Client: The target is a HEPN domain-containing protein from Spirosomataceae.

Target sequence: MLIAVEGWNSAANRLYYASFYMVVALMAQEGIKISSHSGAKQMLGQHYVNTGRLDSWVSKVYGRLFNARQDGDYGDFEQFEAQEILPLLEQTEQFIAAVRQLLPE

Starting binder: SKLSSEGLSKAEIRRFKRGMKGIRREVMKPVNRVIPDFRKLNDKEKKRVQKELRKKLKPELKEFDKEDKELIKELEELLQ

Backbone model:
Amino acid sequence: MLIAVEGWNSAANRLYYASFYMVVALMAQEGIKISSHSGAKQMLGQHYVNTGRLDSWVSKVYGRLFNARQDGDYGDFEQFEAQEILPLLEQTEQFIAAVRQLLPE
Amino acid sequence: SKLSSEGLSKAEIRRFKRGMKGIRREVMKPVNRVIPDFRKLNDKEKKRVQKELRKKLKPELKEFDKEDKELIKELEELLQ
């Protein structure tokens, strides 16, 4: 599927995968293997958010990105509007910065 | 010419492209930062752990990198 036709939904998907790989890195330092996207969300909540190591807004951003992920046919879904995609990018940057503070330099 | 994403200026598209490049850089940083106590491993253990992580992550990171490059290329086309 060409990104030009479906770019902003595809961009949201790229933002999700960026956040997902950051969660994989975070869990790897705990020795936790991630084997599914749902598992990553569960482990982030269980080991970092519910324990207070990360603030609850981090879980909210990850949940938003998780729900924006496209698993199959793009179809005739509502596209991300311009006013949604740039704030989503900014939230993803904040998410990555928060996770980065918990990773080794 | 008119932006295909409706409602985003060229400045906003440029901001989004910069953000994606920065995010990609963070994701693609060295895997050794994600291994607890990596510095305490002997050389043989370090090689084994790095090989296993590269093998596990290589297919997923390769696809991520390919799709991110395509997205960045399309953002550049919107700016030209």

Consultant: Every structure and outcome here is computed, with binding judged from predicted interfaces rather than measured.

Client: What does G19→R + E60→L do?

Consultant: G19, in the binder's first helix, grazes target L89 and E93, while E60, in the second, lies against target Y21. The predicted effect is strongly negative, with no reliable pose. Arginine may crowd a tight spot, though either change could be responsible.

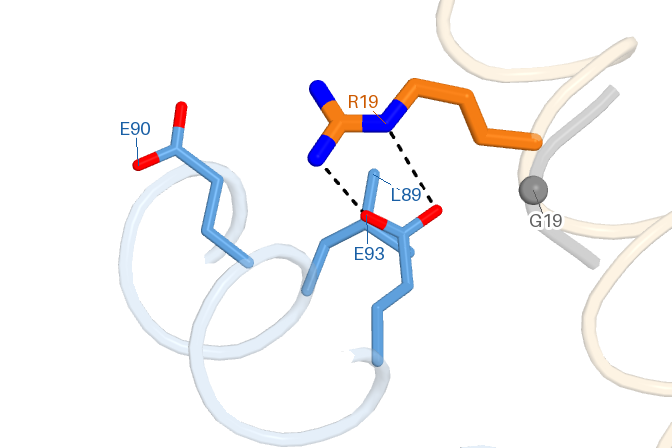
G19→R near target L89, E90 and E93, with the old side chain gray, the new one orange and target residues blue. Each close-up shows one of several predicted models, with close polar atoms joined by dashes; a bond that most other predictions lack is treated as absent in the text.

Client: And R15→Y + E26→V?

Consultant: These first-helix residues form salt bridges, R15 with target E93 and E26 with target R100. E26 also touches target I96. The modelled interface deteriorates sharply, leaving the binder's placement uncertain. Neutral replacements cannot keep either charge pair, which may explain it.

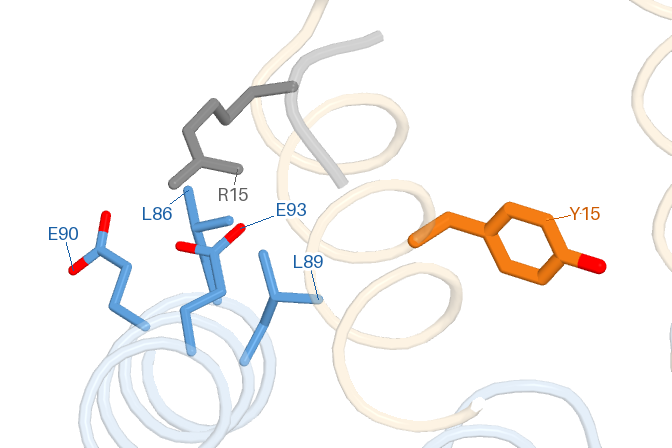
R15→Y overlaid on the parent's pose, near target L86, L89, E90 and E93.

Client: What about E60→A + L75→K?

Consultant: Both second-helix residues rest on aromatic rings, E60 on target Y21 and L75 on target W8. This candidate is expected to be a much weaker binder and has no trustworthy pose. Alanine offers less surface, and lysine brings charge to a hydrophobic contact; either might hurt.

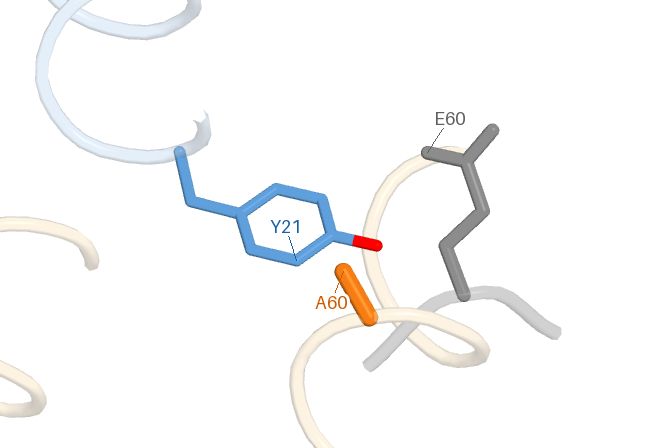
E60→A overlaid on the parent's pose, beside target Y21.

Client: Suppose the changes are E60→D + E70→D?

Consultant: E60 meets target Y21, while E70, on the same helix, has no lasting target contact. The effect is predicted to be very negative, without a dependable pose. Charge is conserved, so side-chain reach or aspartate's poorer fit in helices may matter.

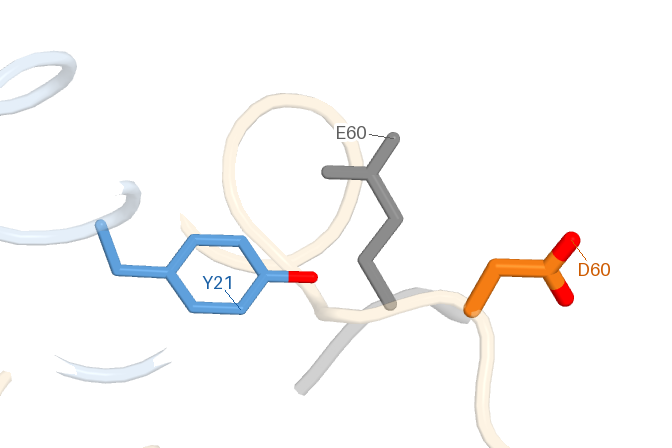
E60→D overlaid on the parent's pose, next to target Y21.

Client: How does R15→Y + E26→L fare?

Consultant: R15 and E26 pair with target E93 and R100, respectively. The modelled interface deteriorates severely, and no clear placement emerges. Leucine might suit nearby target I96, but this combination again removes both salt bridges.

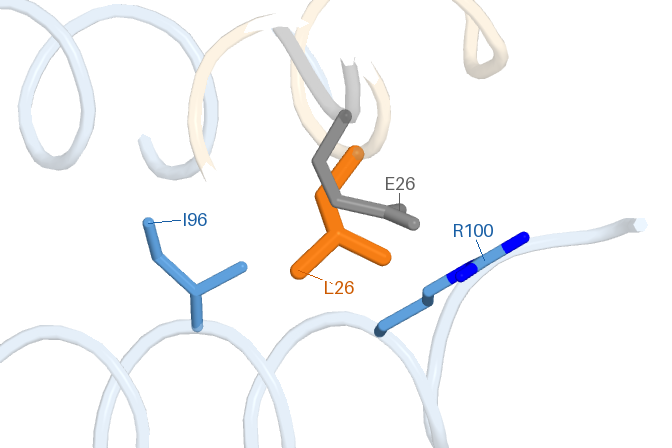
E26→L with target I96 and R100.

Client: What happens with E12→I + M20→Q?

Consultant: In the first helix, E12 touches target L86, and M20 nestles against target L15 and L89. A far weaker binder is expected, with its position unresolved. Polar glutamine plausibly suits those leucines poorly, although E12→I may contribute.

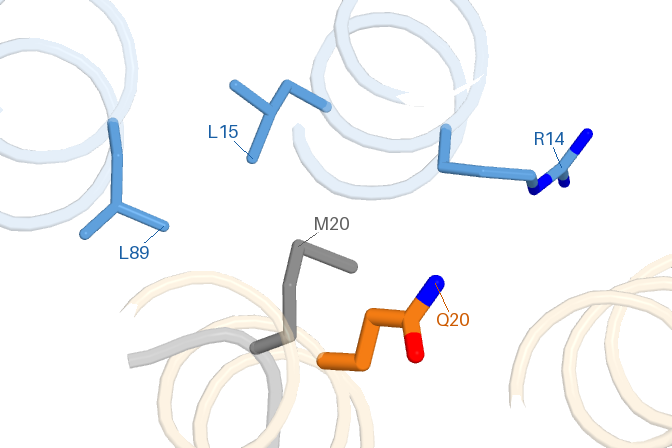
M20→Q overlaid on the parent's pose, near target R14, L15 and L89.

Client: And P36→K + E74→R?

Consultant: P36, in the loop between the binder's helices, sits against target A28 and Q29. Second-helix E74 brushes target L2 and I3. The predicted effect is heavily negative, and the pose is unreliable. Losing proline's rigidity could unsettle the loop, but the changes are not separated here.

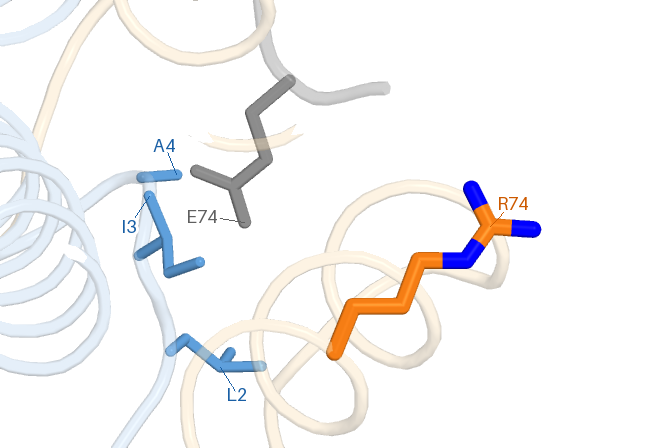
E74→R overlaid on the parent's pose, near target L2, I3 and A4.

Client: What comes of S5→L + R15→F?

Consultant: S5, in the binder's opening loop, skims target W8 and A82, while R15 pairs with target E93. The modelled interface deteriorates greatly, with no convincing arrangement. The missing salt bridge is one suspect, and added bulk in the loop another.

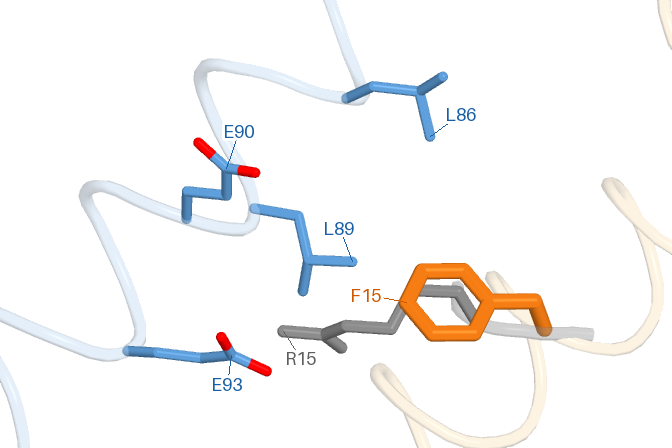
R15→F with target L86, L89, E90 and E93.

Client: How about P36→E alone?

Consultant: That replaces the loop proline against target A28 and Q29. The candidate is expected to be a much weaker binder, again without a settled pose. Since both lysine and glutamate accompany large losses, proline's shape or backbone restraint probably matters more than the sign of the charge.

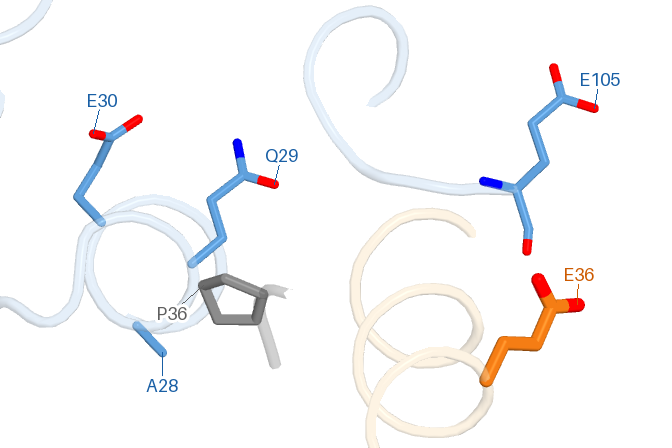
P36→E overlaid on the parent's pose, near target A28, Q29, E30 and E105.

Client: What of M20→Q + L57→T?

Consultant: M20 contacts target L15 and L89, and second-helix L57 just reaches target V24. The predicted effect is sharply negative, and no pose is credible. Both candidates with Q20 fare badly, suggesting a hydrophobic preference there, though neither isolates it.

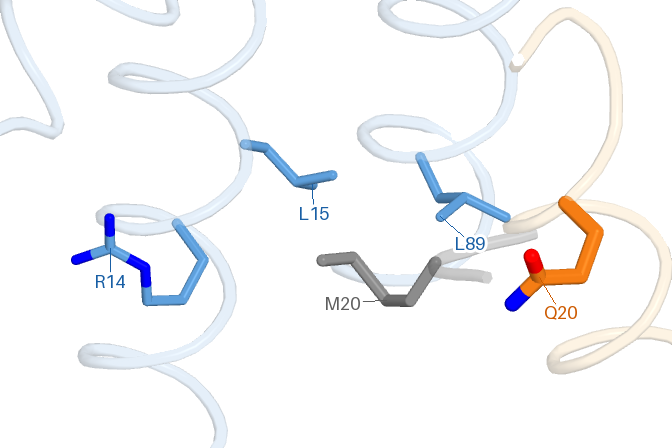
M20→Q overlaid on the parent's pose, beside target R14, L15 and L89.

Client: And D43→S + D68→S?

Consultant: Loop residue D43 has no regular target contact, and second-helix D68 grazes target R14. The modelled interface improves, so this becomes the parent. The serines make no new contacts, and binder M20 actually loosens against target L15 and L89. The contacts do not explain the gain.

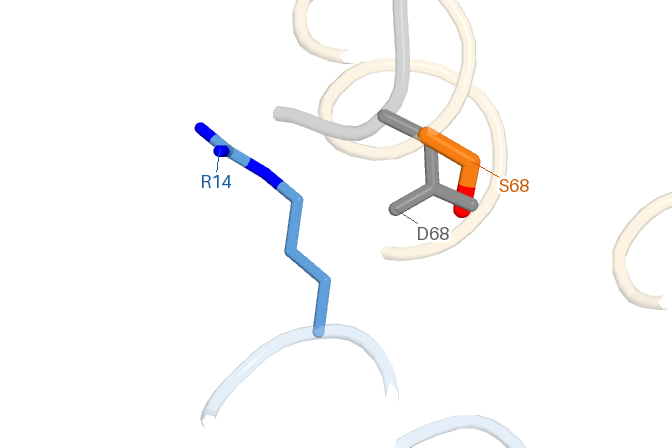
D68→S near target R14.

Client: What does M20→F + E26→D + P30→H do?

Consultant: All are in the first helix. M20 now only brushes target L15 and L89, E26 meets target I96 and R100, and P30 has no steady partner. This is expected to be a stronger binder, and all three changes carry forward.

F20 lies against target R14 and L15, D26 keeps the I96 contact and R100 salt bridge, and H30 reaches target M22, R100 and L103. Binder V31 also gains target Y21. Fuller packing, or removing a helical proline, could account for the gain.

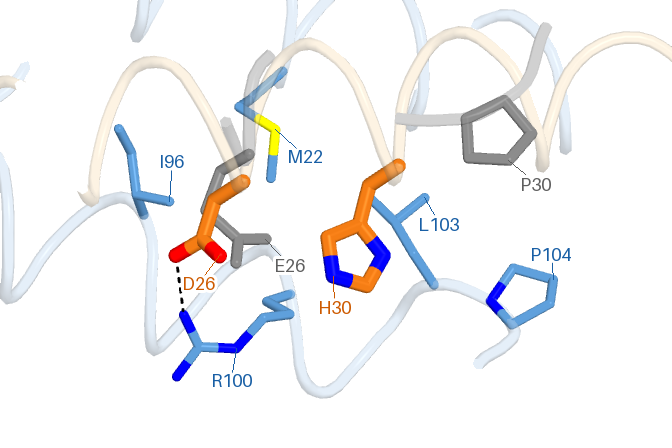
P30→H + E26→D, with the old binder overlaid on the new pose, near target M22, I96, R100, L103 and P104.

Client: What about F16→H + K21→E + K44→P + L53→T?

Consultant: First-helix F16 touches target W8, A11, L15, I85, L86 and L89. K21 in that helix, and K44 and L53 in the second, lack consistent contacts. The predicted effect is positive, giving a new parent.

H16 retains target W8, I85 and L86 and hydrogen-bonds to the backbone of target A82, which phenylalanine's side chain cannot do. Binder F20 leaves target R14 for A11, I85 and L89, while binder E12 and R15 lose target L86. T53 skims target V24 and A28; E21 and P44 have no steady partners. The two rings may share the hydrophobic patch better, but no single change can be credited.

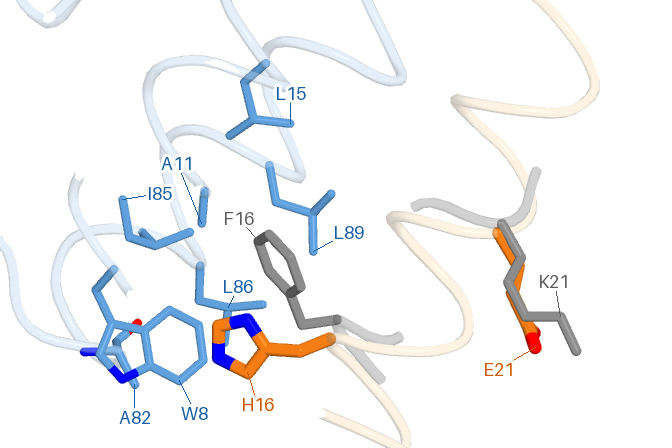
F16→H + K21→E, with target W8, A11, L15, A82, I85, L86 and L89.

Client: And R15→F + K46→R + Q50→R?

Consultant: R15 pairs with target E93. In the second helix, K46 rests on target G31 and Q50 hydrogen-bonds to the backbone of target A28. A weaker binder is expected, so the parent stays. F15 meets target L86, L89 and E90, but R46 only grazes target E30 and G31, and R50 loses steady contact. The new packing apparently cannot offset the lost polar links.

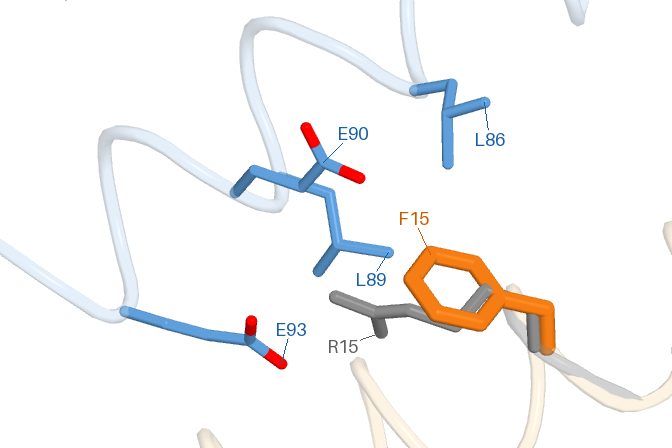
R15→F beside target L86, L89, E90 and E93.

Client: How does L3→F + I23→M turn out?

Consultant: Loop residue L3 touches target G7 and W8, and first-helix I23 meets target T92, E93 and I96. The modelled interface is about as good as before, and the parent is kept. F3 holds the same partners, while M23 switches to target R14, L15 and A18. Despite some added contacts elsewhere, this looks like an even trade.

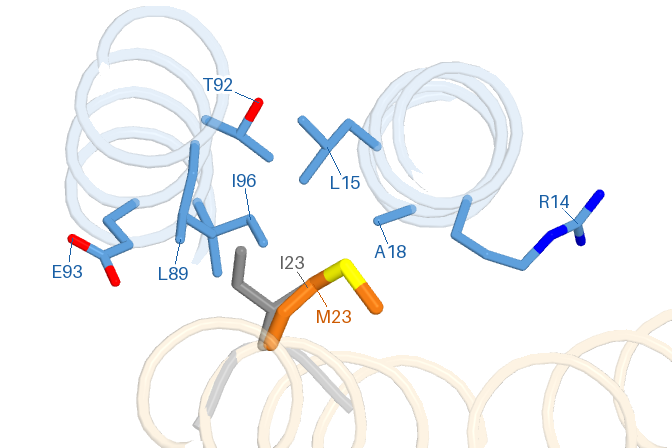
I23→M among target R14, L15, A18, L89, T92, E93 and I96.

Client: What does K47→R do?

Consultant: K47, in the second helix, has no stable target contact. The modelled interface improves, and this change is kept. R47 has none either, but binder R39 gains a salt bridge to target E30 and a backbone hydrogen bond to target Q29. Binder V31 takes over target A25 from binder V34. The benefit seems indirect, perhaps through repositioning the loop.

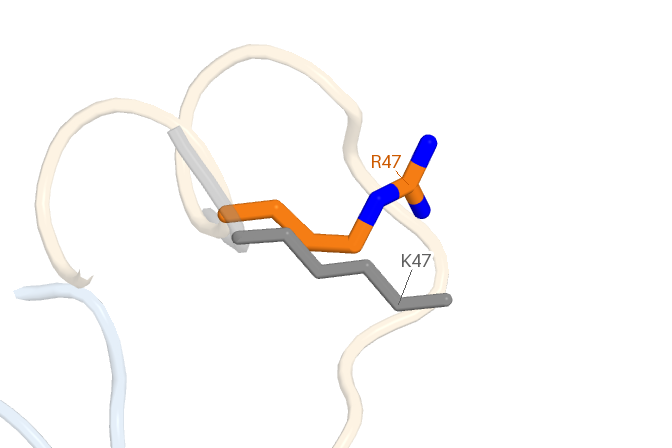
K47→R, with no target residue close enough to draw.

Client: And R15→M + H16→I + R39→T + V49→W?

Consultant: R15 pairs with target E93, H16 bonds to target A82, and loop residue R39 holds target Q29 and E30. Second-helix V49 touches target G31 and K33. The predicted effect is negative, so the parent stands.

M15 meets target L86, I16 keeps target W8, I85 and L86, and W49 adds target A28, but T39 has no steady partner. Losing the salt bridges and hydrogen bonds probably outweighs the added hydrophobic contact.

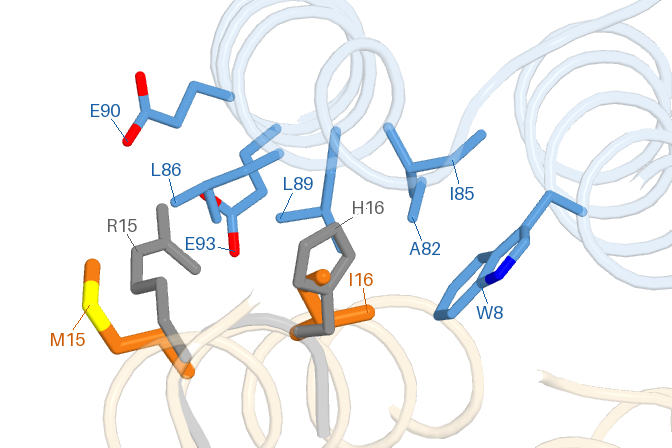
H16→I + R15→M near target W8, A82, I85, L86, L89, E90 and E93.

Client: Which design is best overall?

Consultant: The parent that gains K47→R. It also carries F16→H + M20→F + K21→E + E26→D + P30→H + D43→S + K44→P + L53→T + D68→S. Its interface is confidently modelled, and it is expected to be a much stronger binder than the start.

Its sequence is: SKLSSEGLSKAEIRRHKRGFEGIRRDVMKHVNRVIPDFRKLNSPEKRRVQKETRKKLKPELKEFDKESKELIKELEELLQ

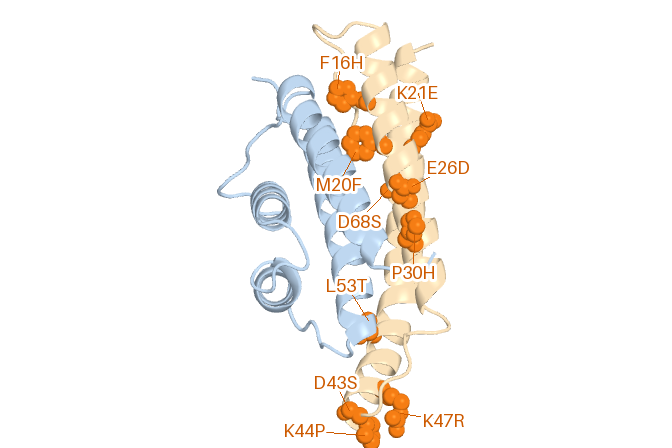
The whole final complex, with the target pale blue, the binder pale orange and side chains that differ from the start as orange spheres.

Client: So what does this target want from a binder?

Consultant: The predictions favor hydrophobic packing flanked by polar links. The binder's first helix covers the patch around target L15, I85 and L89 with F20 and I23, while H16 combines packing with a hydrogen bond to target A82. Binder V27, H30 and V31 cover target M22. In the second helix, E60, L61 and F64 surround target Y21, and L75 rests on target W8.

Complementary charges appear useful: binder R15 for target E93, an acid at binder position 26 for target R100, binder R39 for target E30, and binder E67 for target R14. Arginine at binder position 47 seems to help indirectly.

The predictions argue against trading those links for hydrophobic bulk, putting glutamine at binder position 20, or replacing binder E60 or P36. Of these warnings, only P36→E rests on a change made alone, and only in the starting design.